Mutating a minibinder against a UPF0122 protein

The target is the UPF0122 protein GXZ98_07900, from Bacillota.

Target sequence: MENVVWMGLLYDFYGGLLTPKQQRVFGLYYLDNLSLAEIAEEEGTTRQAVHDLLQRTERLLAGWESKLGLVARYLQELEAVKEVKEAVEDLDRLRPADEQVVRGLARVRAALTRLFSVLELGSEEGPGTKTRELEVKSGDKGSGR

Starting binder: MSLLEEVLELGRRNEAFGARLAETGNSSFDPEEYERASTRFARAASRYIENGDDEEALRDAYRAFRDLLDRYERNQ

Predicted complex (target, then binder):
């Protein structure tokens, strides 16, 4: 997983536990794609201070995830839902004729759609702003741009 | 709800408050007051999550920060 994507997921789940300064600087760097020098200028500080703050923030986020595993659980839930969805699609491809089976599969598909929406809304709601900002940053910064 | 769940929920509420503040402002918002309470809460939460230390300090910081956000949001 790309580091920027991983940091965005960590921020989506834990960012509210950071201090306001950590949130602001993290956002400028990971979401707005500012350089350390640009952030230092905006914050009225040095590049080293910005670097140290980002490093500490990254360590806090990683440490909390190692203890709480919220991102890992989310990713596991998402993967499990994808596997069920694929199995349902496989059953649909058999073109079952039994009306009760057809209705049952439709019901499972509807439930899966709702579950995907809840997982993405949870990622999008509190961290949804961060997910949107992260997506923009990945397009602007990832792959060496 | 466990203490950890409450702390995480207040963190999510804090993040939502920040987004609304940026979008619509808040006439009761005091940056220094918010900074102190938010930082106190953040540090206490970190110590508790990392080491299990000082549950009472976390509860105090949690309540102070929650009450502050309640006040800001009543006037929004």
């Amino acid at each position: 997983m790309e580091n920027v994507v991983w940091m965005g997921l960590l921020y989506d789940f834990y960012g509210g536990l950071l201090t306001p300064k950590q949130q602001r600087v993290f956002g400028l760097y990971y979401l707005d794609n500012l350089s350390l020098a640009e952030i230092a200028e905006e914050e009225g500080t040095t590049r080293q201070a910005v670097h140290d703050l980002l490093q500490r923030t990254e360590r806090l986020l990683a440490g909390w995830e190692s203890k709480l595993g919220l991102v890992a659980r989310y990713l596991q839930e998402l993967e499990a839902v994808k596997e069920v969805k694929e199995a349902v699609e496989d059953l649909d491809r058999l073109r079952p004729a039994d009306e009760q089976v057809v209705r049952g599969l439709a019901r499972v598909r509807a439930a899966l759609t709702r579950l995907f929406s809840v997982l993405e809304l949870g990622s999008e709601e509190g961290p949804g702003t961060k997910t949107r900002e992260l997506e923009v940053k990945s397009g602007d910064k990832g792959s060496g741009r | 709800m466990s203490l950890l769940e409450e702390v995480l929920e207040l963190g999510r509420r804090n993040e939502a408050f920040g987004a609304r503040l940026a979008e619509t402002g808040n006439s009761s918002f005091d940056p220094e007051e918010y900074e102190r309470a938010s930082t106190r809460f953040a540090r206490a939460a970190s110590r508790y999550i990392e080491n299990g230390d000082d549950e009472e300090a976390l509860r105090d910081a949690y309540r102070a920060f929650r009450d502050l956000l309640d006040r800001y949001e009543r006037n929004q």

All structures here are computed rather than measured, as is every verdict on whether a mutation strengthens, weakens or preserves binding.

Problem: How do E35→L and T39→I rate as changes to the starting binder?

Solution: Very harmful, the prediction says. Binder E35 and T39, on helix 2, originally rest against target P20 and T19. With both made hydrophobic, no reliable bound pose emerges, so the cause is unclear. The start remains our working design, the best so far.

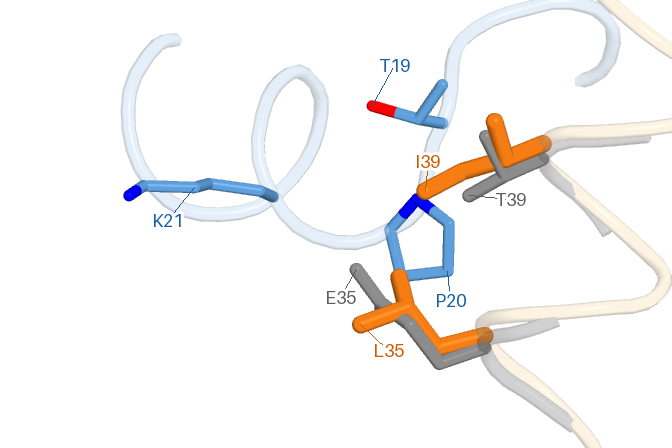
E35→L and T39→I overlaid on the earlier pose near target T19, P20 and K21, with old side chains gray, new ones orange and target residues blue. Here and below, any dashes link polar atoms that lie close in one sampled model; only those that persist from model to model count as bonds in the text.

Problem: How do A42→T and E50→Q affect the bound state?

Solution: Its predicted stability is about the same. Binder T42 keeps alanine's contacts with target L18 and T19 and adds a hydrogen bond to the L17 backbone. Binder Q50 makes a backbone hydrogen bond to target K67, which glutamate only grazed, but binder E35 leaves target P20. Neither mutation is kept.

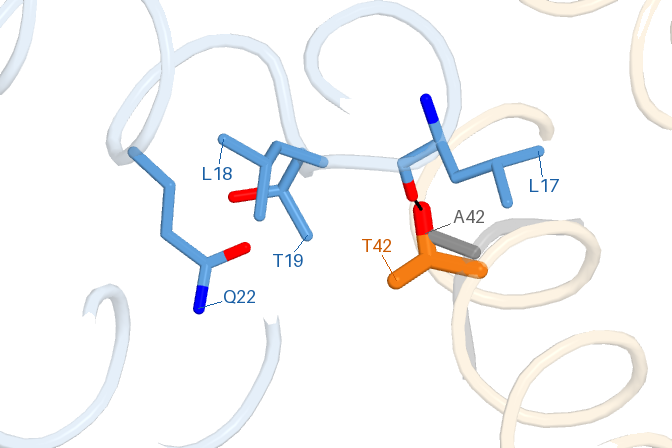
A42→T beside target L17, L18, T19 and Q22.

Problem: Could L4→I and N14→M weaken the interaction?

Solution: Yes, they are predicted to. On binder helix 1, I4 still meets target L68. Binder N14, however, hydrogen-bonds to the backbone of target G16, whereas methionine only leans on it. An exposed backbone plausibly prefers a polar partner. Both are dropped.

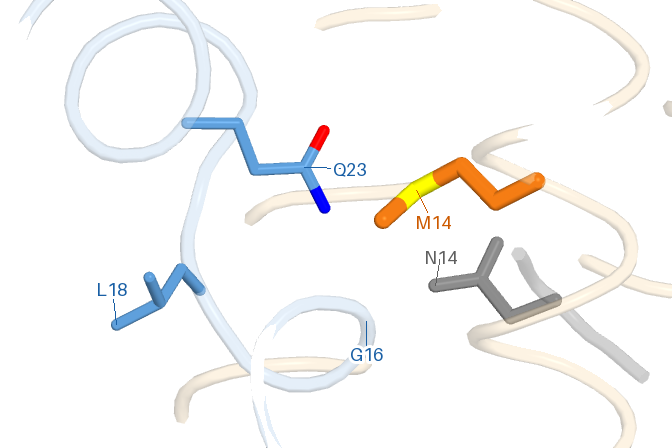
N14→M beside target G16, L18 and Q23.

Problem: How do F41→W and S46→D rate for binding?

Solution: Beneficial, by the prediction. Binder W41 keeps phenylalanine's contact with target L17, reaches target W64 and hydrogen-bonds to the L17 backbone, which phenylalanine's ring cannot do. Binder position 46 trades packing on target W64 for a salt bridge with R59.

The pose shifts, bringing binder V7 onto target L17 and W64 and binder L8 onto target L68, while some helix 2 contacts with target T19 and P20 go. Either mutation could be responsible, and both enter the working design.

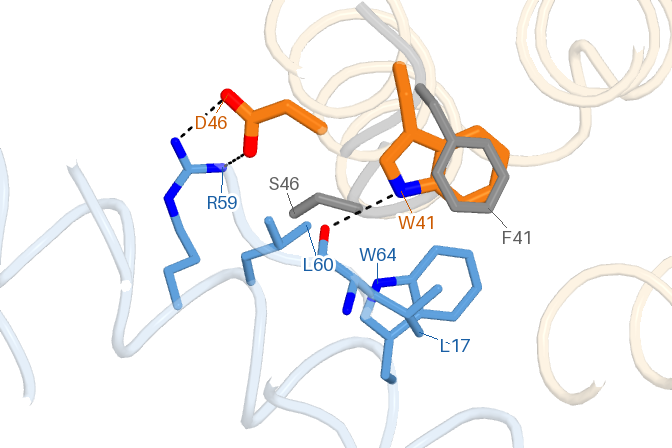
F41→W and S46→D among target L17, R59, L60 and W64.

Problem: What do G11→P and E15→R do to the bound state?

Solution: They sharply destabilise it in the model, leaving no dependable pose. Binder G11 sits just by target G16 and L17, and binder E15 touches target G128. Proline lacks the backbone NH a helix needs and may distort helix 1, though the charge reversal could also matter. Neither stays.

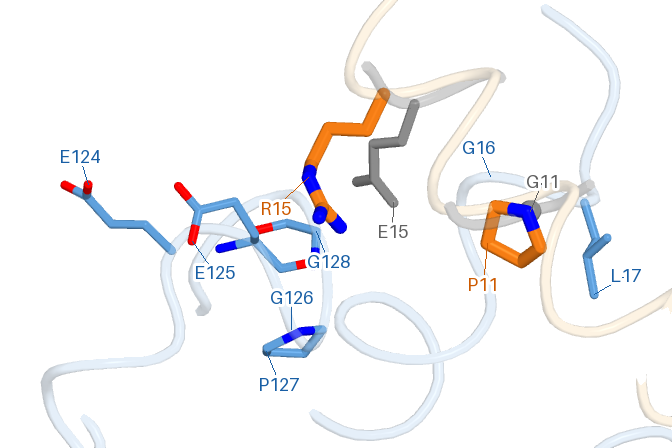
G11→P and E15→R overlaid on the earlier pose near target G16, L17 and G128.

Problem: Could E35→D and E50→M loosen the complex?

Solution: Yes, the predicted loss is large. The shorter binder D35 hardly reaches target P20, and methionine cannot keep binder E50's salt bridge with target R59. The pose moves, and binder V7 and L10 leave target L17. The working design stands.

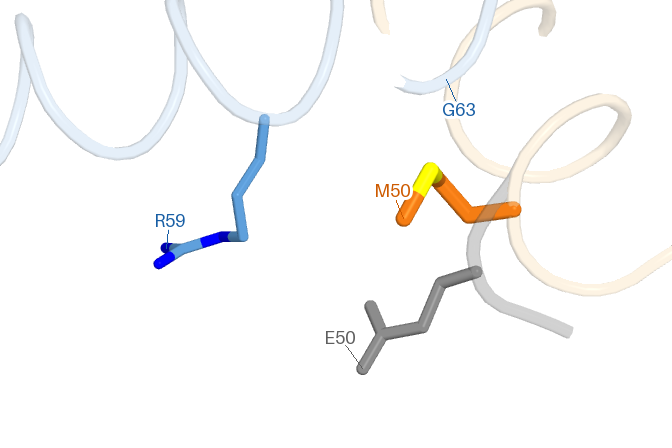
E50→M near target R59 and G63.

Problem: How do E23→R and E50→M rate as modifications?

Solution: Harmful, the model suggests. Binder position 23 has no settled target contact either way. Binder M50 now lies against target G63, W64 and K67, but the R59 salt bridge is gone again, and a shift in pose costs the contacts of binder V7. The new packing apparently fails to compensate, and both are discarded.

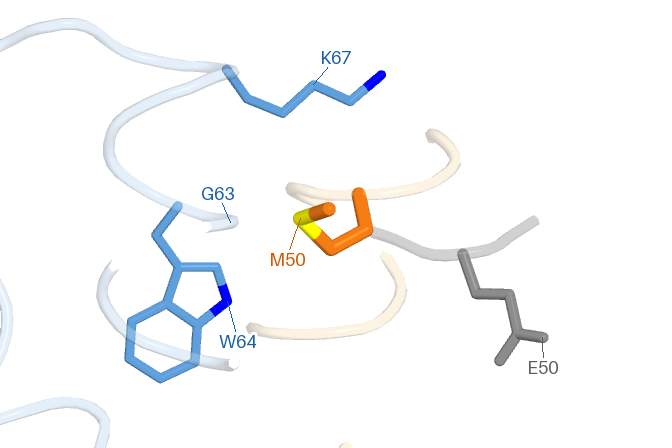
E50→M against target G63, W64 and K67.

Problem: How does the bound state respond to V7→I and Y48→W?

Solution: It is predicted to be less stable. Both larger side chains keep their partners: target L17 and W64 for binder position 7, target W64 and K67 for position 48. Binder I49 loses target L60, perhaps because extra bulk disturbs the fit around W64. Neither is retained.

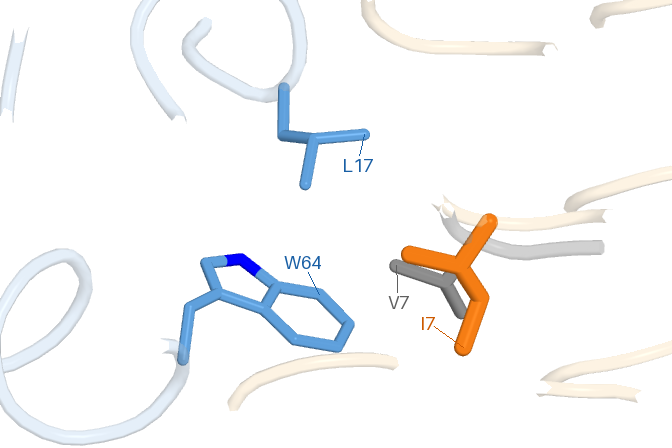
V7→I beside target L17 and W64.

Problem: Could E35→I and Y48→W weaken binding?

Solution: Yes, greatly, according to the prediction. Binder I35 still touches target P20, but binder W48 loses tyrosine's hold on target W64 and K67. Binder V7 and L8 also give up contacts as the pose shifts. Tryptophan may suit position 48 poorly, though it is never tested alone. The pair is set aside.

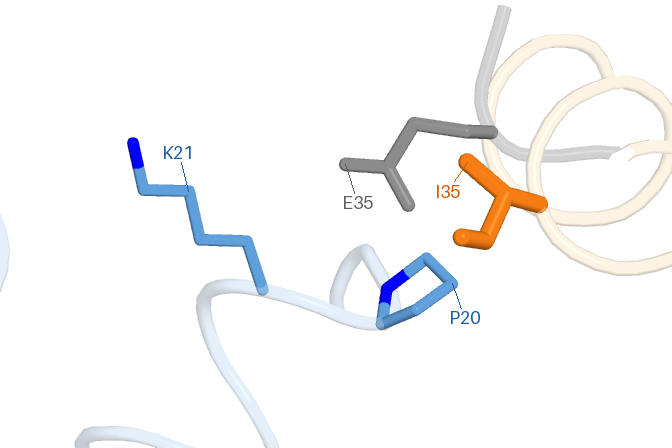
E35→I near target P20 and K21.

Problem: How do R12→H and A45→V rate for binding?

Solution: Strongly harmful, as modelled. Binder R12 has no regular partner, while histidine contacts target F13 and hydrogen-bonds to the D12 backbone. Binder position 45 moves from target W64 to L17, and binder V7 loses both residues in the altered pose. Valine may be too bulky for alanine's spot. Both are dropped.

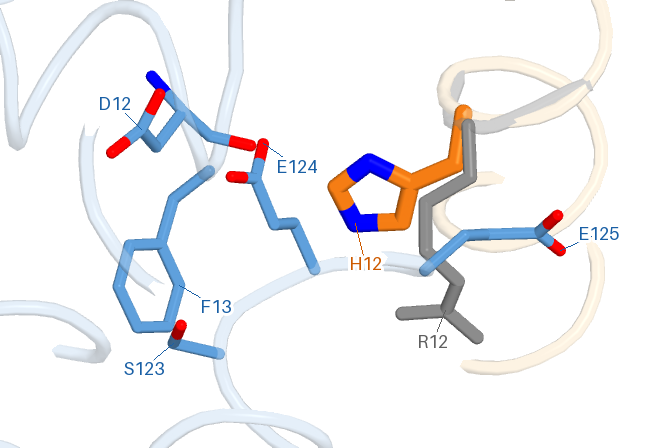
R12→H near target D12 and F13.

Problem: What impact do R12→H and Y34→F have on the bound state?

Solution: Essentially none is predicted. Binder H12 makes no lasting contact here, and binder F34 rests on target P20 as tyrosine does, so the hydroxyl seems dispensable. Histidine's tolerance also points to A45→V as the likelier cause of the previous loss. The working design is unchanged.

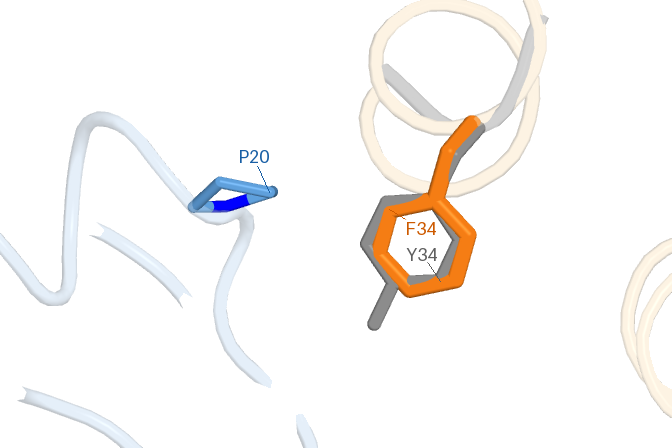
Y34→F against target P20.

Problem: Could L4→N and A42→Q weaken the interaction?

Solution: Yes, by a wide predicted margin. Binder Q42 packs against target T19 and L60 and hydrogen-bonds to Q22, where alanine only brushes T19 and Q22. Binder N4 remains on target L68, but a polar amide is a poor match for leucine. That mismatch, or crowding at 42, may outweigh the added contacts. Neither is kept.

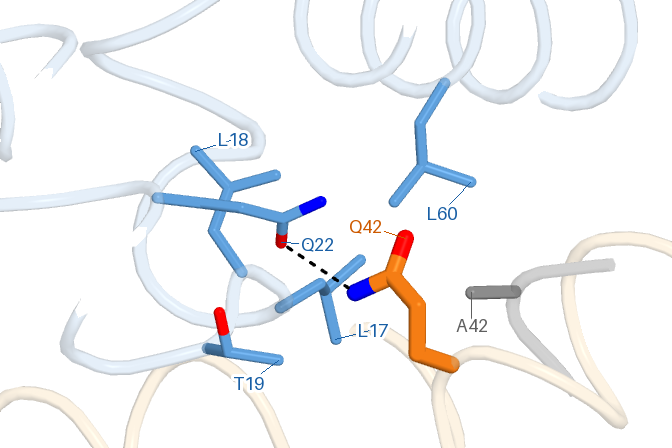
A42→Q among target T19, Q22 and L60.

Problem: How do L4→M and E15→Q rate as modifications?

Solution: Harmful, in the prediction. Binder position 4 switches from target L68 to W64. Binder position 15 leaves target G128 for G15 and G16 and a hydrogen bond to the Y11 backbone. The binder settles differently, with its V7 and L10 off target L17, which may explain the decline. Both are discarded.

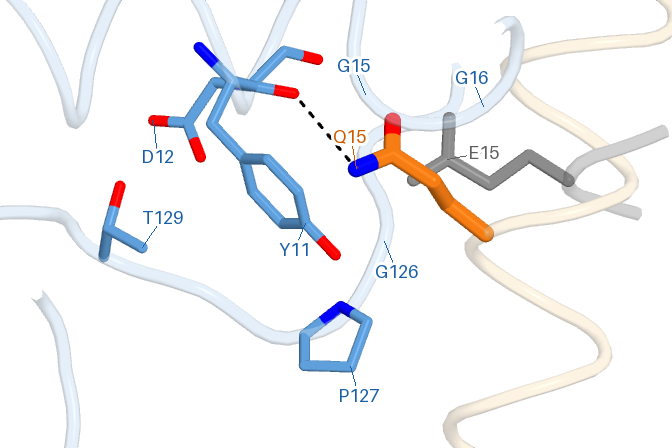
E15→Q near target Y11, G15 and G16.

Problem: How do L8→I and I49→R affect the bound state?

Solution: They are predicted to destabilise it. Binder I8 keeps target L68 and L70 and adds Y14. Binder R49 keeps target G63 and W64 but exchanges L60 for K67, putting a positive side chain beside another, probably a poor trade. The pose shifts, binder V7 and L10 lose target L17, and neither mutation stays.

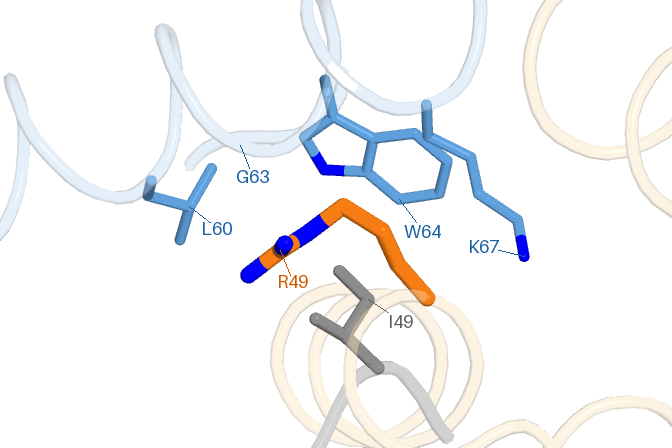
I49→R among target L60, G63, W64 and K67.

Problem: Could E35→W and A45→I loosen the complex?

Solution: Yes, severely: the prediction yields no trustworthy pose. In the working design, binder E35 touches target P20 and binder A45 sits against target W64. As with valine, a branched side chain at 45 may not fit, though tryptophan at 35 could share the blame. Both are dropped.

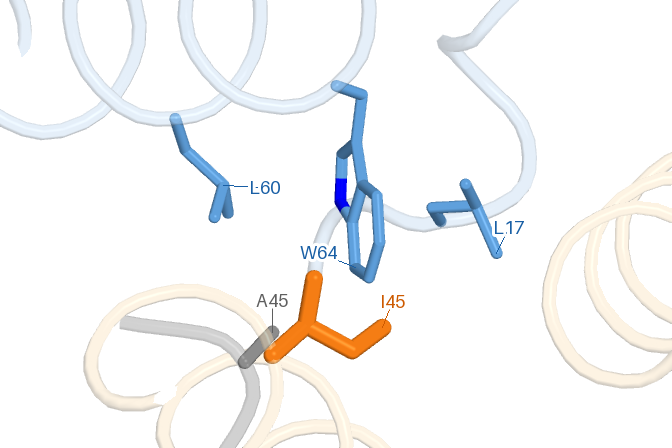
A45→I overlaid on the earlier pose near target L17, L60 and W64.

Problem: How do Y34→V and E50→L rate for binding?

Solution: Very harmful, the model indicates. Binder V34 loses target P20, which both aromatic residues reach. Binder L50 packs on target L60 at the expense of the R59 salt bridge. Either loss could matter, and the working design stands.

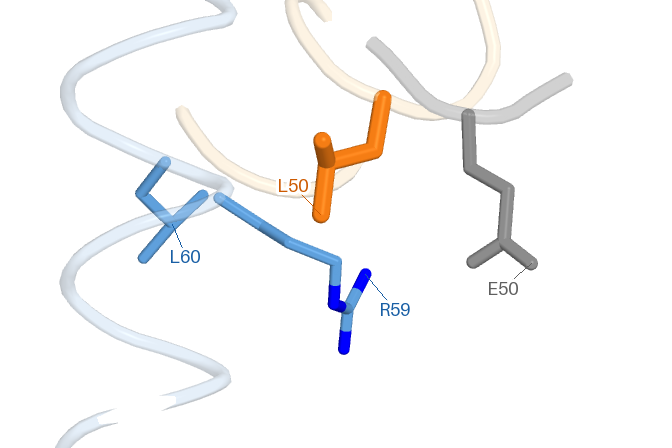
E50→L near target R59 and L60.

Problem: What do D53→N and L58→F do to the bound state?

Solution: They greatly reduce its predicted stability. Binder position 53, in a loop, has no consistent target contact before or after. On binder helix 3, F58 presses on target W64, which leucine only skims. Binder W41 then loses both W64 and its hydrogen bond to target L17, suggesting that the new ring displaces a more useful one. Neither is retained.

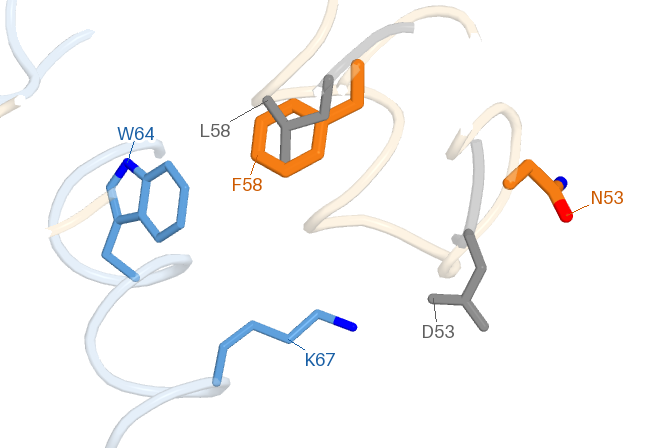
D53→N and L58→F with target W64 and K67.

Problem: Could E35→I and A45→S weaken binding?

Solution: Yes, that is the prediction. Binder I35 makes only glancing contact with target P20, where glutamate packs against it. Binder S45 still meets target W64, but its hydroxyl may suit that aromatic surface less well than alanine's methyl. The pair is set aside.

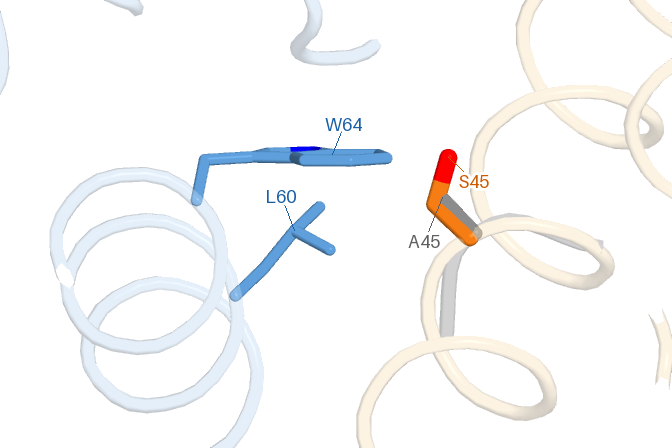
A45→S near target L60 and W64.

Problem: How do N14→T and A42→S rate as modifications?

Solution: Beneficial, as computed. Binder T14 preserves asparagine's hydrogen bond to the target G16 backbone, and binder E15 now packs on G16 too. Binder S42 lightly touches target R56 and L60, as well as alanine's neighbours T19 and Q22. These modest changes do not reveal which mutation helps. Both join the working design.

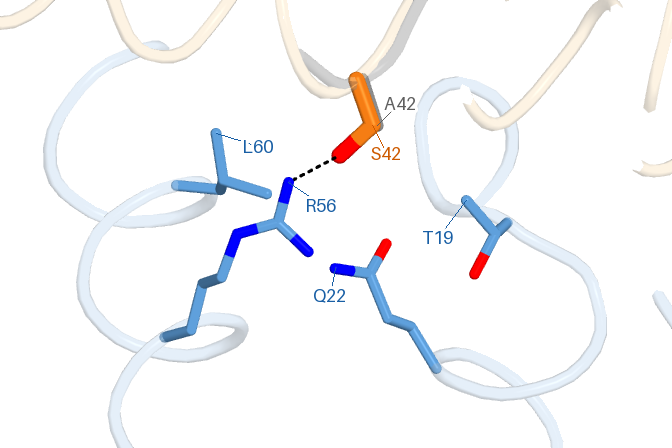
A42→S near target T19, Q22, R56 and L60.

The best design overall carries N14→T, F41→W, A42→S and S46→D. It is predicted to bind far better than the start, with a confidently modelled interface.

Final binder: MSLLEEVLELGRRTEAFGARLAETGNSSFDPEEYERASTRWSRAADRYIENGDDEEALRDAYRAFRDLLDRYERNQ

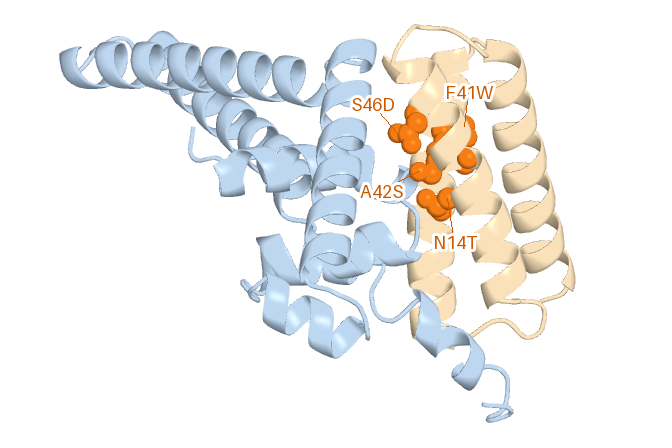
The whole final complex, with the target pale blue, the binder pale orange and side chains that differ from the start as orange spheres.

So what does this target want? Mutations came in pairs, so lessons about single positions are inferences. Above all, the predictions favor close hydrophobic packing on target L17, L60, W64 and L68. On the binder, that means leucines at 4, 8 and 10, valine at 7, alanine at 45, tyrosine at 48 and isoleucine at 49. Tryptophan at 41 both packs and hydrogen-bonds to the target L17 backbone.

Around this core, the predictions favor a small hydrogen-bonding residue at binder position 14 for the target G16 backbone, a small residue at 42, and an aromatic ring at 34 for target P20. An acid at binder position 46 suits the target's arginines, pairing with R56 in the final model. Binder glutamates 35 and 50 appear worth keeping, although the final model puts E35 near like-charged target E135 and no longer shows E50's salt bridge.

The predictions argue against extra bulk around target W64, proline within binder helix 1, and hydrophobic replacements for those glutamates. Added contacts are no guarantee: several designs gain some, lose binder V7's hold on target L17, and are predicted to bind worse.